Student: The target is an ArsR family transcriptional regulator from Halobacteria.

Target sequence: MEQNDLTDVDNAILDELRGGRATKGALVDWTGYSRNSVYNRLEVLEAAGHVTCVHDGTRLFELRDDPRDE

Starting minibinder: MSEALREMIERMREVLEEAERNGEDPEVTVKRLWRVLRDYFRAAGDSVDESEVLFSILRIMDFGDDDEEIVRDIRELLEAAS

Predicted structure:
């Protein structure tokens, strides 16, 4: 996805995941955005191939590809 | 269990002891616990431990809705893991 398609929530999620893996709940707390916003944007970023869930039981995510680096 | 995970668990124990000693608001304590987790993930990078203690902590923190219950459940978990 193009960098100009990214929202402020997307940028915050990507910033946190550049520092390491995080669960959905961690991202809500650390970014300060609403649960719905973070969950919705995580699904978009995952569908686009930028993040991946590495442990379903904890909903733990890692950055696969940061679209901002292109 | 890695050194980073062991240090993280010890730090959480310290946070919980301080919170109990000081009568801290559970909301504040939960934010401190999230900060401990953030420090751990930043230190561990790609080498996150596959530890049942870590996964239990994450489940309690992520799925809990009541800060008081989260603090209680984490305290009980870490006491059982000692």
């Amino acid at each position: 996805m193009e960098q100009n398609d990214l929202t402020d929530v997307d940028n915050a999620i990507l910033d946190e995941l550049r520092g390491g893996r995080a669960t959905k709940g961690a991202l809500v707390d650390w970014t300060g955005y609403s649960r719905n916003s973070v969950y919705n944007r995580l699904e978009v970023l995952e569908a686009a191939g930028h993040v991946t869930c590495v442990h379903d039981g904890t909903r733990l995510f890692e950055l696969r590809d940061d679209p901002r680096d292109e | 269990m890695s050194e980073a995970l062991r240090e993280m668990i010890e730090r959480m124990r310290e946070v919980l002891e301080e919170a109990e000693r000081n009568g801290e608001d559970p909301e504040v304590t939960v934010k401190r616990l999230w900060r401990v987790l953030r420090d751990y993930f930043r230190a561990a990078g790609d080498s996150v431990d596959e530890s049942e203690v870590l996964f239990s902590i994450l489940r309690i923190m992520d799925f809990g809705d009541d800060d008081e219950e989260i603090v209680r459940d984490i305290r009980e978990l870490l006491e059982a893991a000692s």

All structures and binding effects here are inferred by computation, not observed. What does the first round's mutation, W34Y, do?

Tutor: Predicted binding is greatly improved, making this the reference. The starting binder has no reliable placement. Now Tyr34, in its second helix, rests against target Gly25, Ala26 and Asp29 and forms a backbone hydrogen bond with target Trp30. The smaller ring probably fits this surface better.

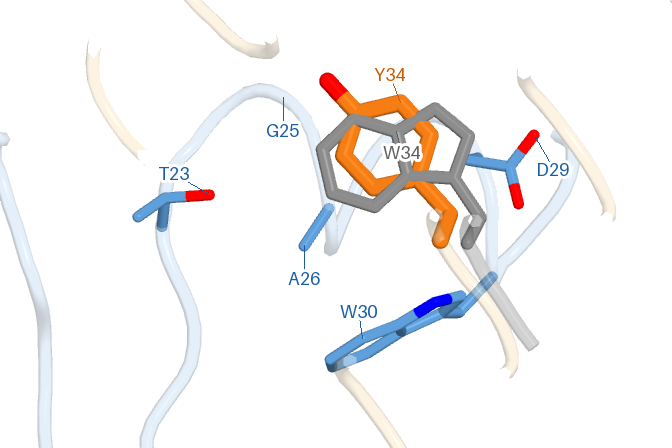
W34Y, with the old side chain gray, the new one orange, and target Thr23, Gly25, Ala26, Asp29 and Trp30 blue. In every panel, a dashed line is a polar contact in that particular model; some don't hold up in repeat predictions, and the text doesn't count them.

Student: What about F55E with D62Y, in helix 3?

Tutor: The pair underperforms badly in silico, with no dependable pose. Binder Phe55 lay against target His55 and Thr58, while binder Asp62 hydrogen-bonded to target Thr23 and the backbone of Lys24 and Gly25. Either charging a packing position or replacing a compact hydrogen-bond acceptor could be responsible.

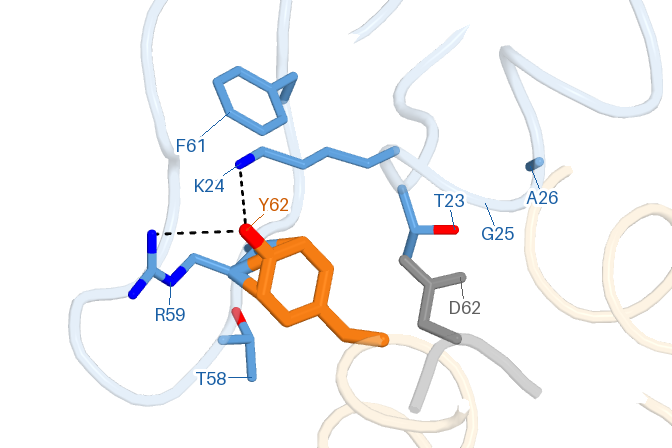
D62Y beside target Thr23, Lys24, Gly25 and Arg59.

Student: And L58I, in the same helix?

Tutor: Predicted binding is sharply reduced. Binder Leu58 nestles against target Thr23, Thr58 and Leu60, but with isoleucine the placement becomes uncertain. Both are hydrophobic and equal in size, so branching nearer the backbone probably spoils the fit.

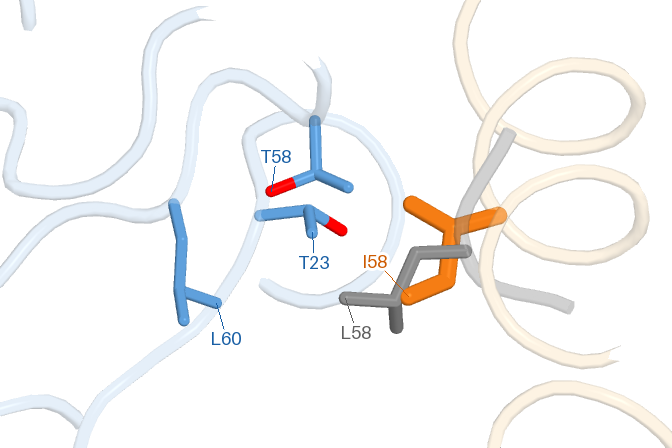
L58I with target Thr23, Thr58 and Leu60.

Student: How does F41M, in helix 2, fare?

Tutor: It underperforms in silico. Binder Phe41 presses against target Arg21 and Leu60, whereas methionine only grazes them and their surroundings. Binder Leu37 gains contact with target Trp30, but that apparently cannot make up for a broad, rigid ring.

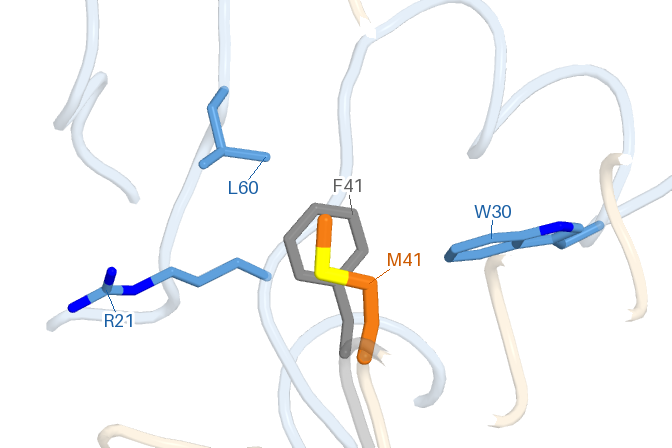
F41M with target Arg21, Trp30 and Leu60.

Student: What happens with R42T and L58Y?

Tutor: Predicted binding is greatly reduced, and no clear pose emerges. Threonine cannot keep the salt bridge from Arg42, in binder helix 2, to target Glu16, and tyrosine may crowd the leucine's site. Their effects cannot be separated here.

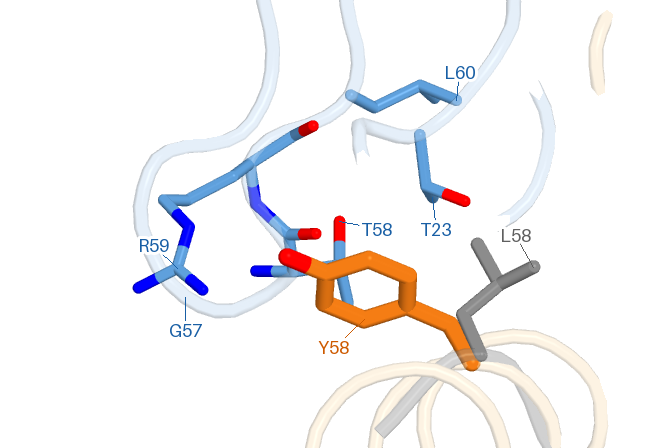
L58Y laid onto the earlier design's pose, near target Thr23, Thr58 and Leu60.

Student: And F55N with F63K?

Tutor: This variant falls far below the reference in silico and cannot be placed reliably. Helix 3 loses two rings, one against target His55 and Thr58, the other against target Arg59. Asparagine offers less packing surface, and lysine might repel that arginine.

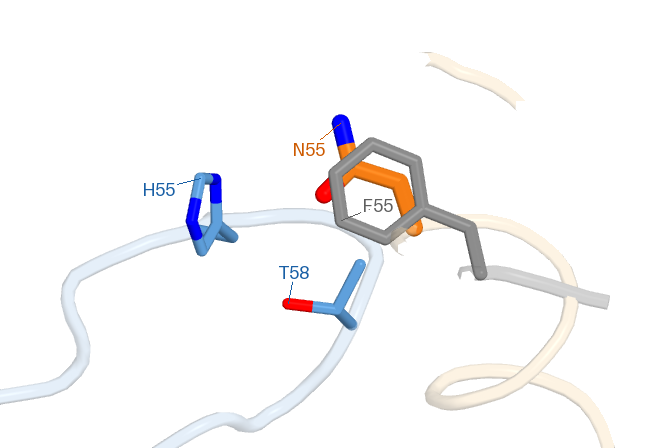
F55N with target His55 and Thr58.

Student: What about L58Y with F63L?

Tutor: Predicted binding is again much reduced, leaving the pose unresolved. Tyrosine may be too bulky beside target Thr23, Thr58 and Leu60, or leucine may cover target Arg59 less well than a flat ring.

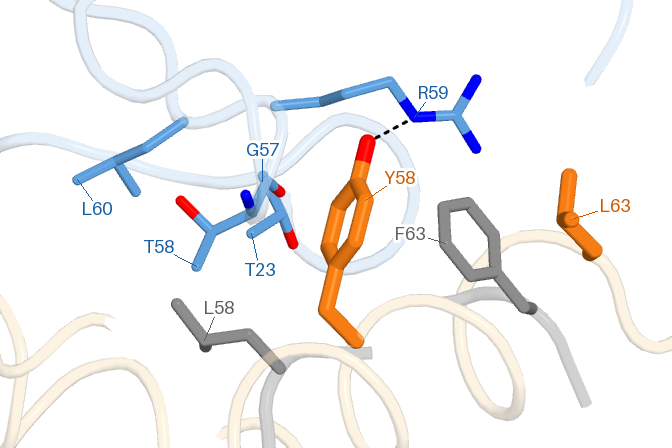
L58Y and F63L near target Thr23, Thr58, Arg59 and Leu60.

Student: What do D46R and F55Y do?

Tutor: Together they outperform the reference in silico, and both are carried forward. In a binder loop, Asp46 sat near the similarly negative target Glu62. Arg46 instead lies against that glutamate and makes backbone hydrogen bonds with target Arg21 and Leu63. Binder Tyr55 preserves the ring's contacts with target His55 and Thr58, and binder Arg42 gains contact with target Gly19. Relief of charge repulsion is plausible, though neither mutation is tested alone.

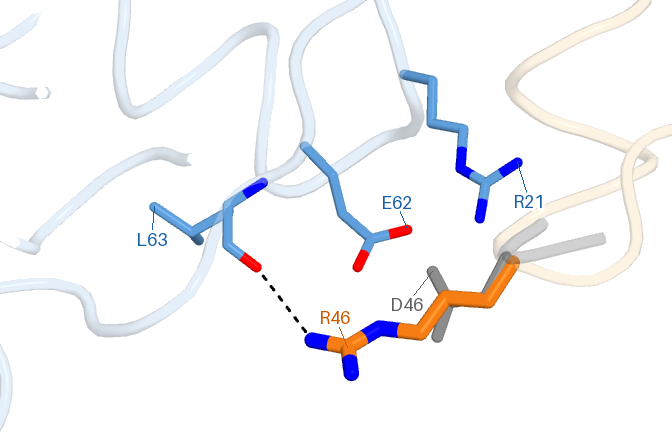
D46R with target Arg21, Glu62 and Leu63.

Student: How about R35F with F41V, both in helix 2?

Tutor: They underperform severely in silico, without a convincing pose. Binder Arg35 only brushed target Trp30. Valine is probably too short to replace the ring against target Arg21 and Leu60, although either mutation may contribute.

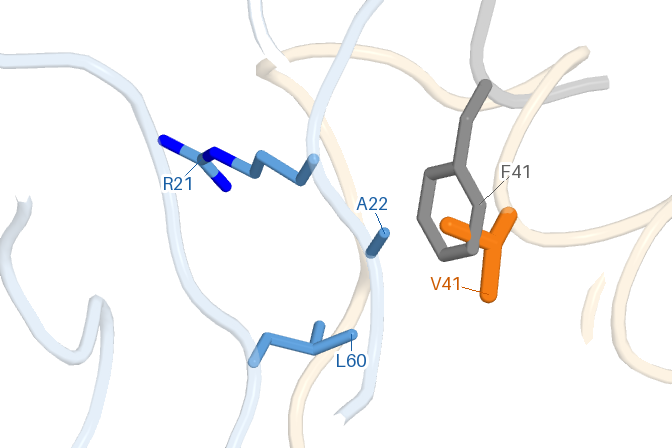
F41V with target Arg21, Ala22 and Leu60.

Student: And K31G, earlier in that helix?

Tutor: Predicted binding is greatly reduced, and the placement becomes uncertain. Binder Lys31 formed a salt bridge with target Asp29. Glycine removes the side chain and also tends to destabilize helices, so the cause may go beyond charge.

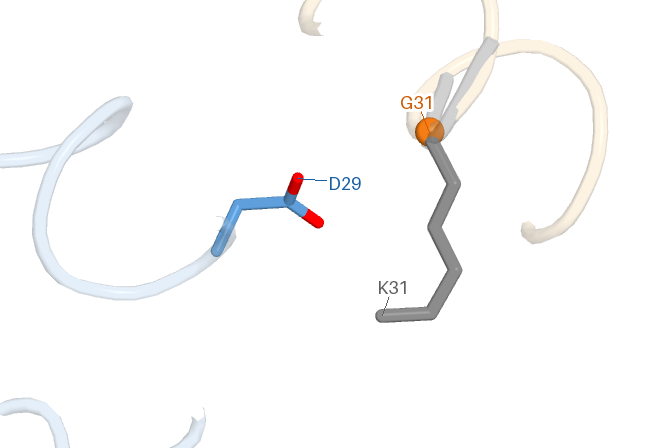
K31G with target Asp29.

Student: What follows from V53L and E68A?

Tutor: Predicted binding is improved, and this becomes the reference. Neither position, in helices 3 and 4 respectively, consistently touches the target before or after. Elsewhere, target Arg59 gains a salt bridge and backbone hydrogen bond with binder Asp62, plus renewed packing from binder Phe63. The effect may be indirect, perhaps through how the helices settle.

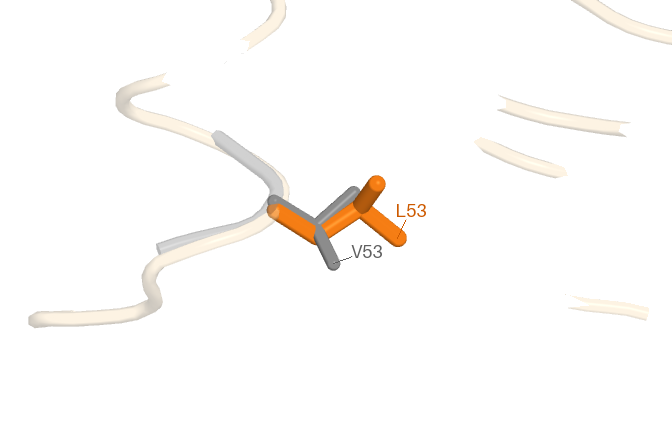
V53L, with no target residue close enough to draw.

Student: What if F41M and L58I are combined?

Tutor: The combination underperforms heavily in silico and has no trustworthy pose. Both original side chains meet target Leu60, and each mutation was already unfavorable alone.

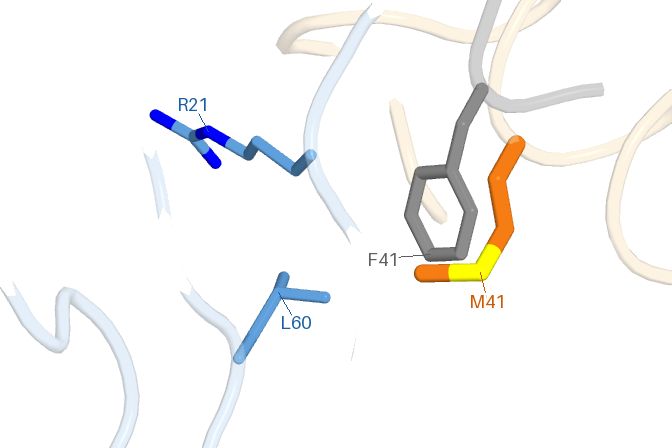
F41M with target Arg21 and Leu60.

Student: How does K31R do?

Tutor: Predicted binding is essentially unchanged, so the reference keeps lysine. Arginine only skims target Asp29, without the salt bridge. That bridge therefore seems dispensable, suggesting that glycine's cost came from helix flexibility or from losing a long, positive side chain altogether.

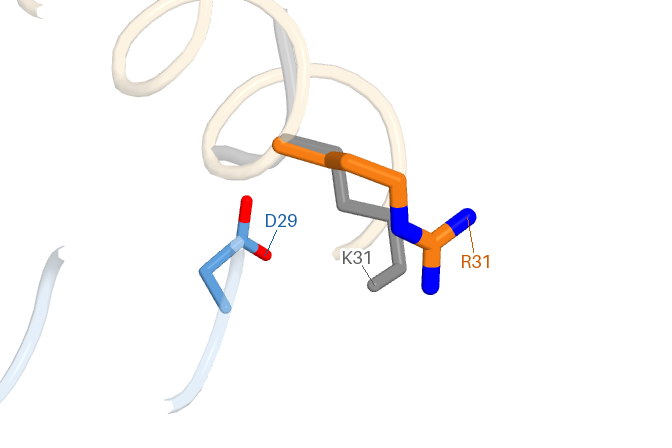
K31R with target Asp29.

Student: And F41M with D67P?

Tutor: Predicted binding is reduced. Binder Met41 keeps contact with target Arg21 but not Leu60. Binder Leu37 picks up target Trp30, while binder Asp62 and Phe63 lose their hold on target Arg59. Position 67, in helix 4, has no lasting target contact with either side chain.

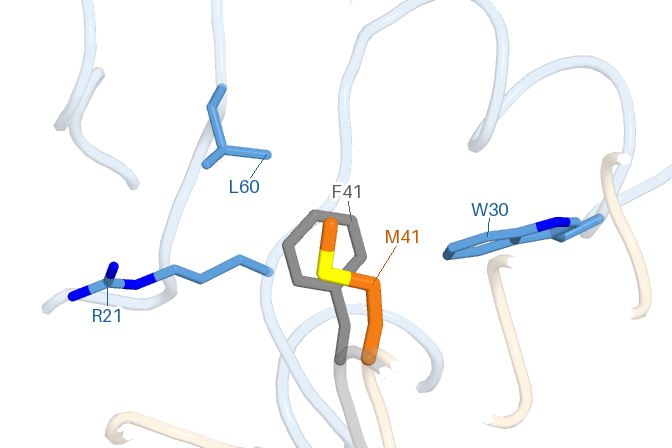
F41M near target Arg21, Trp30 and Leu60.

Student: What about L5F with L58I?

Tutor: It underperforms by a wide margin in silico, with no settled pose. Binder Leu5, in helix 1, had no consistent target contact. Disturbed packing against target Thr23, Thr58 and Leu60 could suffice as an explanation, given the round with L58I alone.

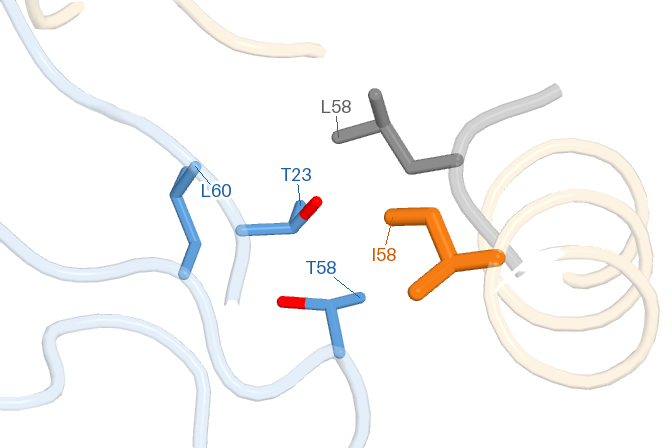
L58I beside target Thr23, Thr58 and Leu60.

Student: And E3P with K31R?

Tutor: Predicted binding stays about the same, and the reference stands. Position 3, in helix 1, engages the target in neither form, and binder Arg31 just grazes target Asp29. Binder Asp62 and Phe63 lose their contacts with target Arg59 at no evident cost, so those contacts do not readily explain the gain from V53L and E68A.

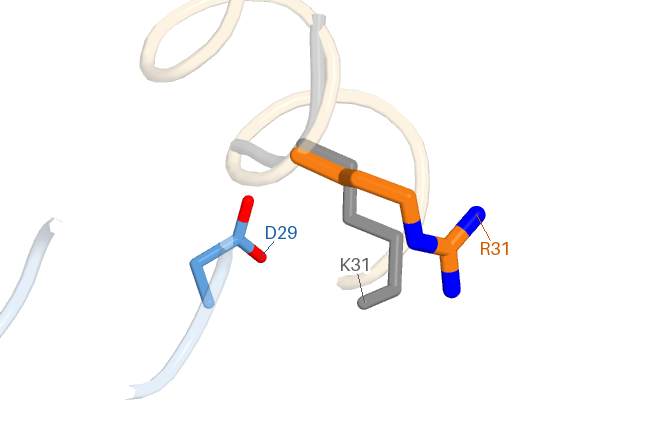
K31R beside target Asp29.

Student: What does F41M with R59Y give?

Tutor: Predicted binding is reduced. Binder position 59, in helix 3, only brushes target Gly57 and Thr58 either way. Binder Met41 meets target Arg21 and Trp30 but gives up Leu60. Again, binder Leu37 gains target Trp30, and the contacts with target Arg59 disappear. The outcome resembles F41M alone, consistent with a preference for the ring.

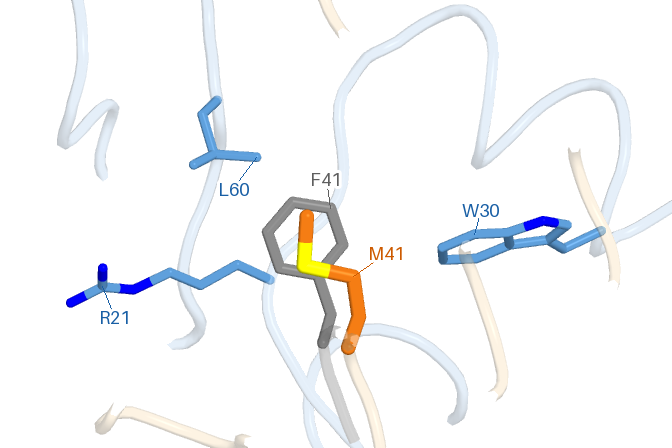
F41M alongside target Arg21, Trp30 and Leu60.

Student: Which design is best overall?

Tutor: The one carrying W34Y, D46R, V53L, F55Y and E68A. It far outperforms the start in silico and has a confidently predicted interface.

Final sequence: MSEALREMIERMREVLEEAERNGEDPEVTVKRLYRVLRDYFRAAGRSVDESELLYSILRIMDFGDDDAEIVRDIRELLEAAS

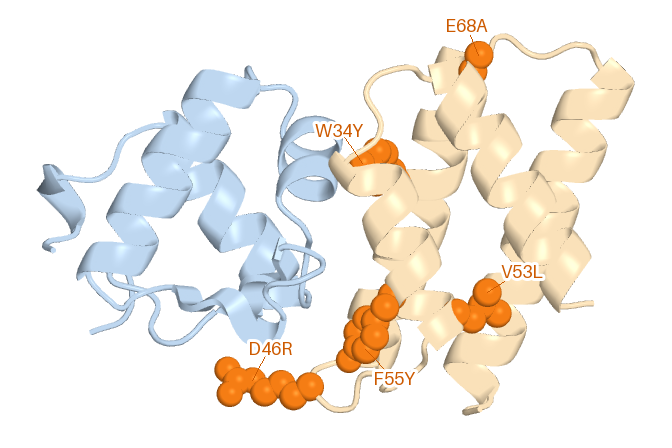
The final complex, with the target pale blue, the binder pale orange and side chains that differ from the start as orange spheres.

Student: What does this target want from a binder?

Tutor: The predictions favor closely fitted packing from two helices, supported by complementary charges. On binder helix 2, they favor Tyr34 over tryptophan against target Gly25, Ala26 and Asp29, and the ring of Phe41 against target Arg21 and Leu60. Binder Arg38 and Arg42 pair with target Glu16, and either lysine or arginine suits position 31.

On binder helix 3, they favor an aromatic ring at 55 against target His55 and Thr58, and leucine at 58 against target Thr23, Thr58 and Leu60. Binder Asp62 supplies hydrogen bonds around target Thr23, and binder Phe63 covers target Arg59. In the loop, arginine at 46 appears to suit target Glu62. The evidence for binder positions 42, 46, 55, 62 and 63 comes only from paired mutations, and for 38 only from the modelled structure.

The predictions argue most directly against glycine at 31, methionine at 41 and isoleucine at 58. At those last two positions, keeping a side chain hydrophobic is not enough, and its shape appears to matter too.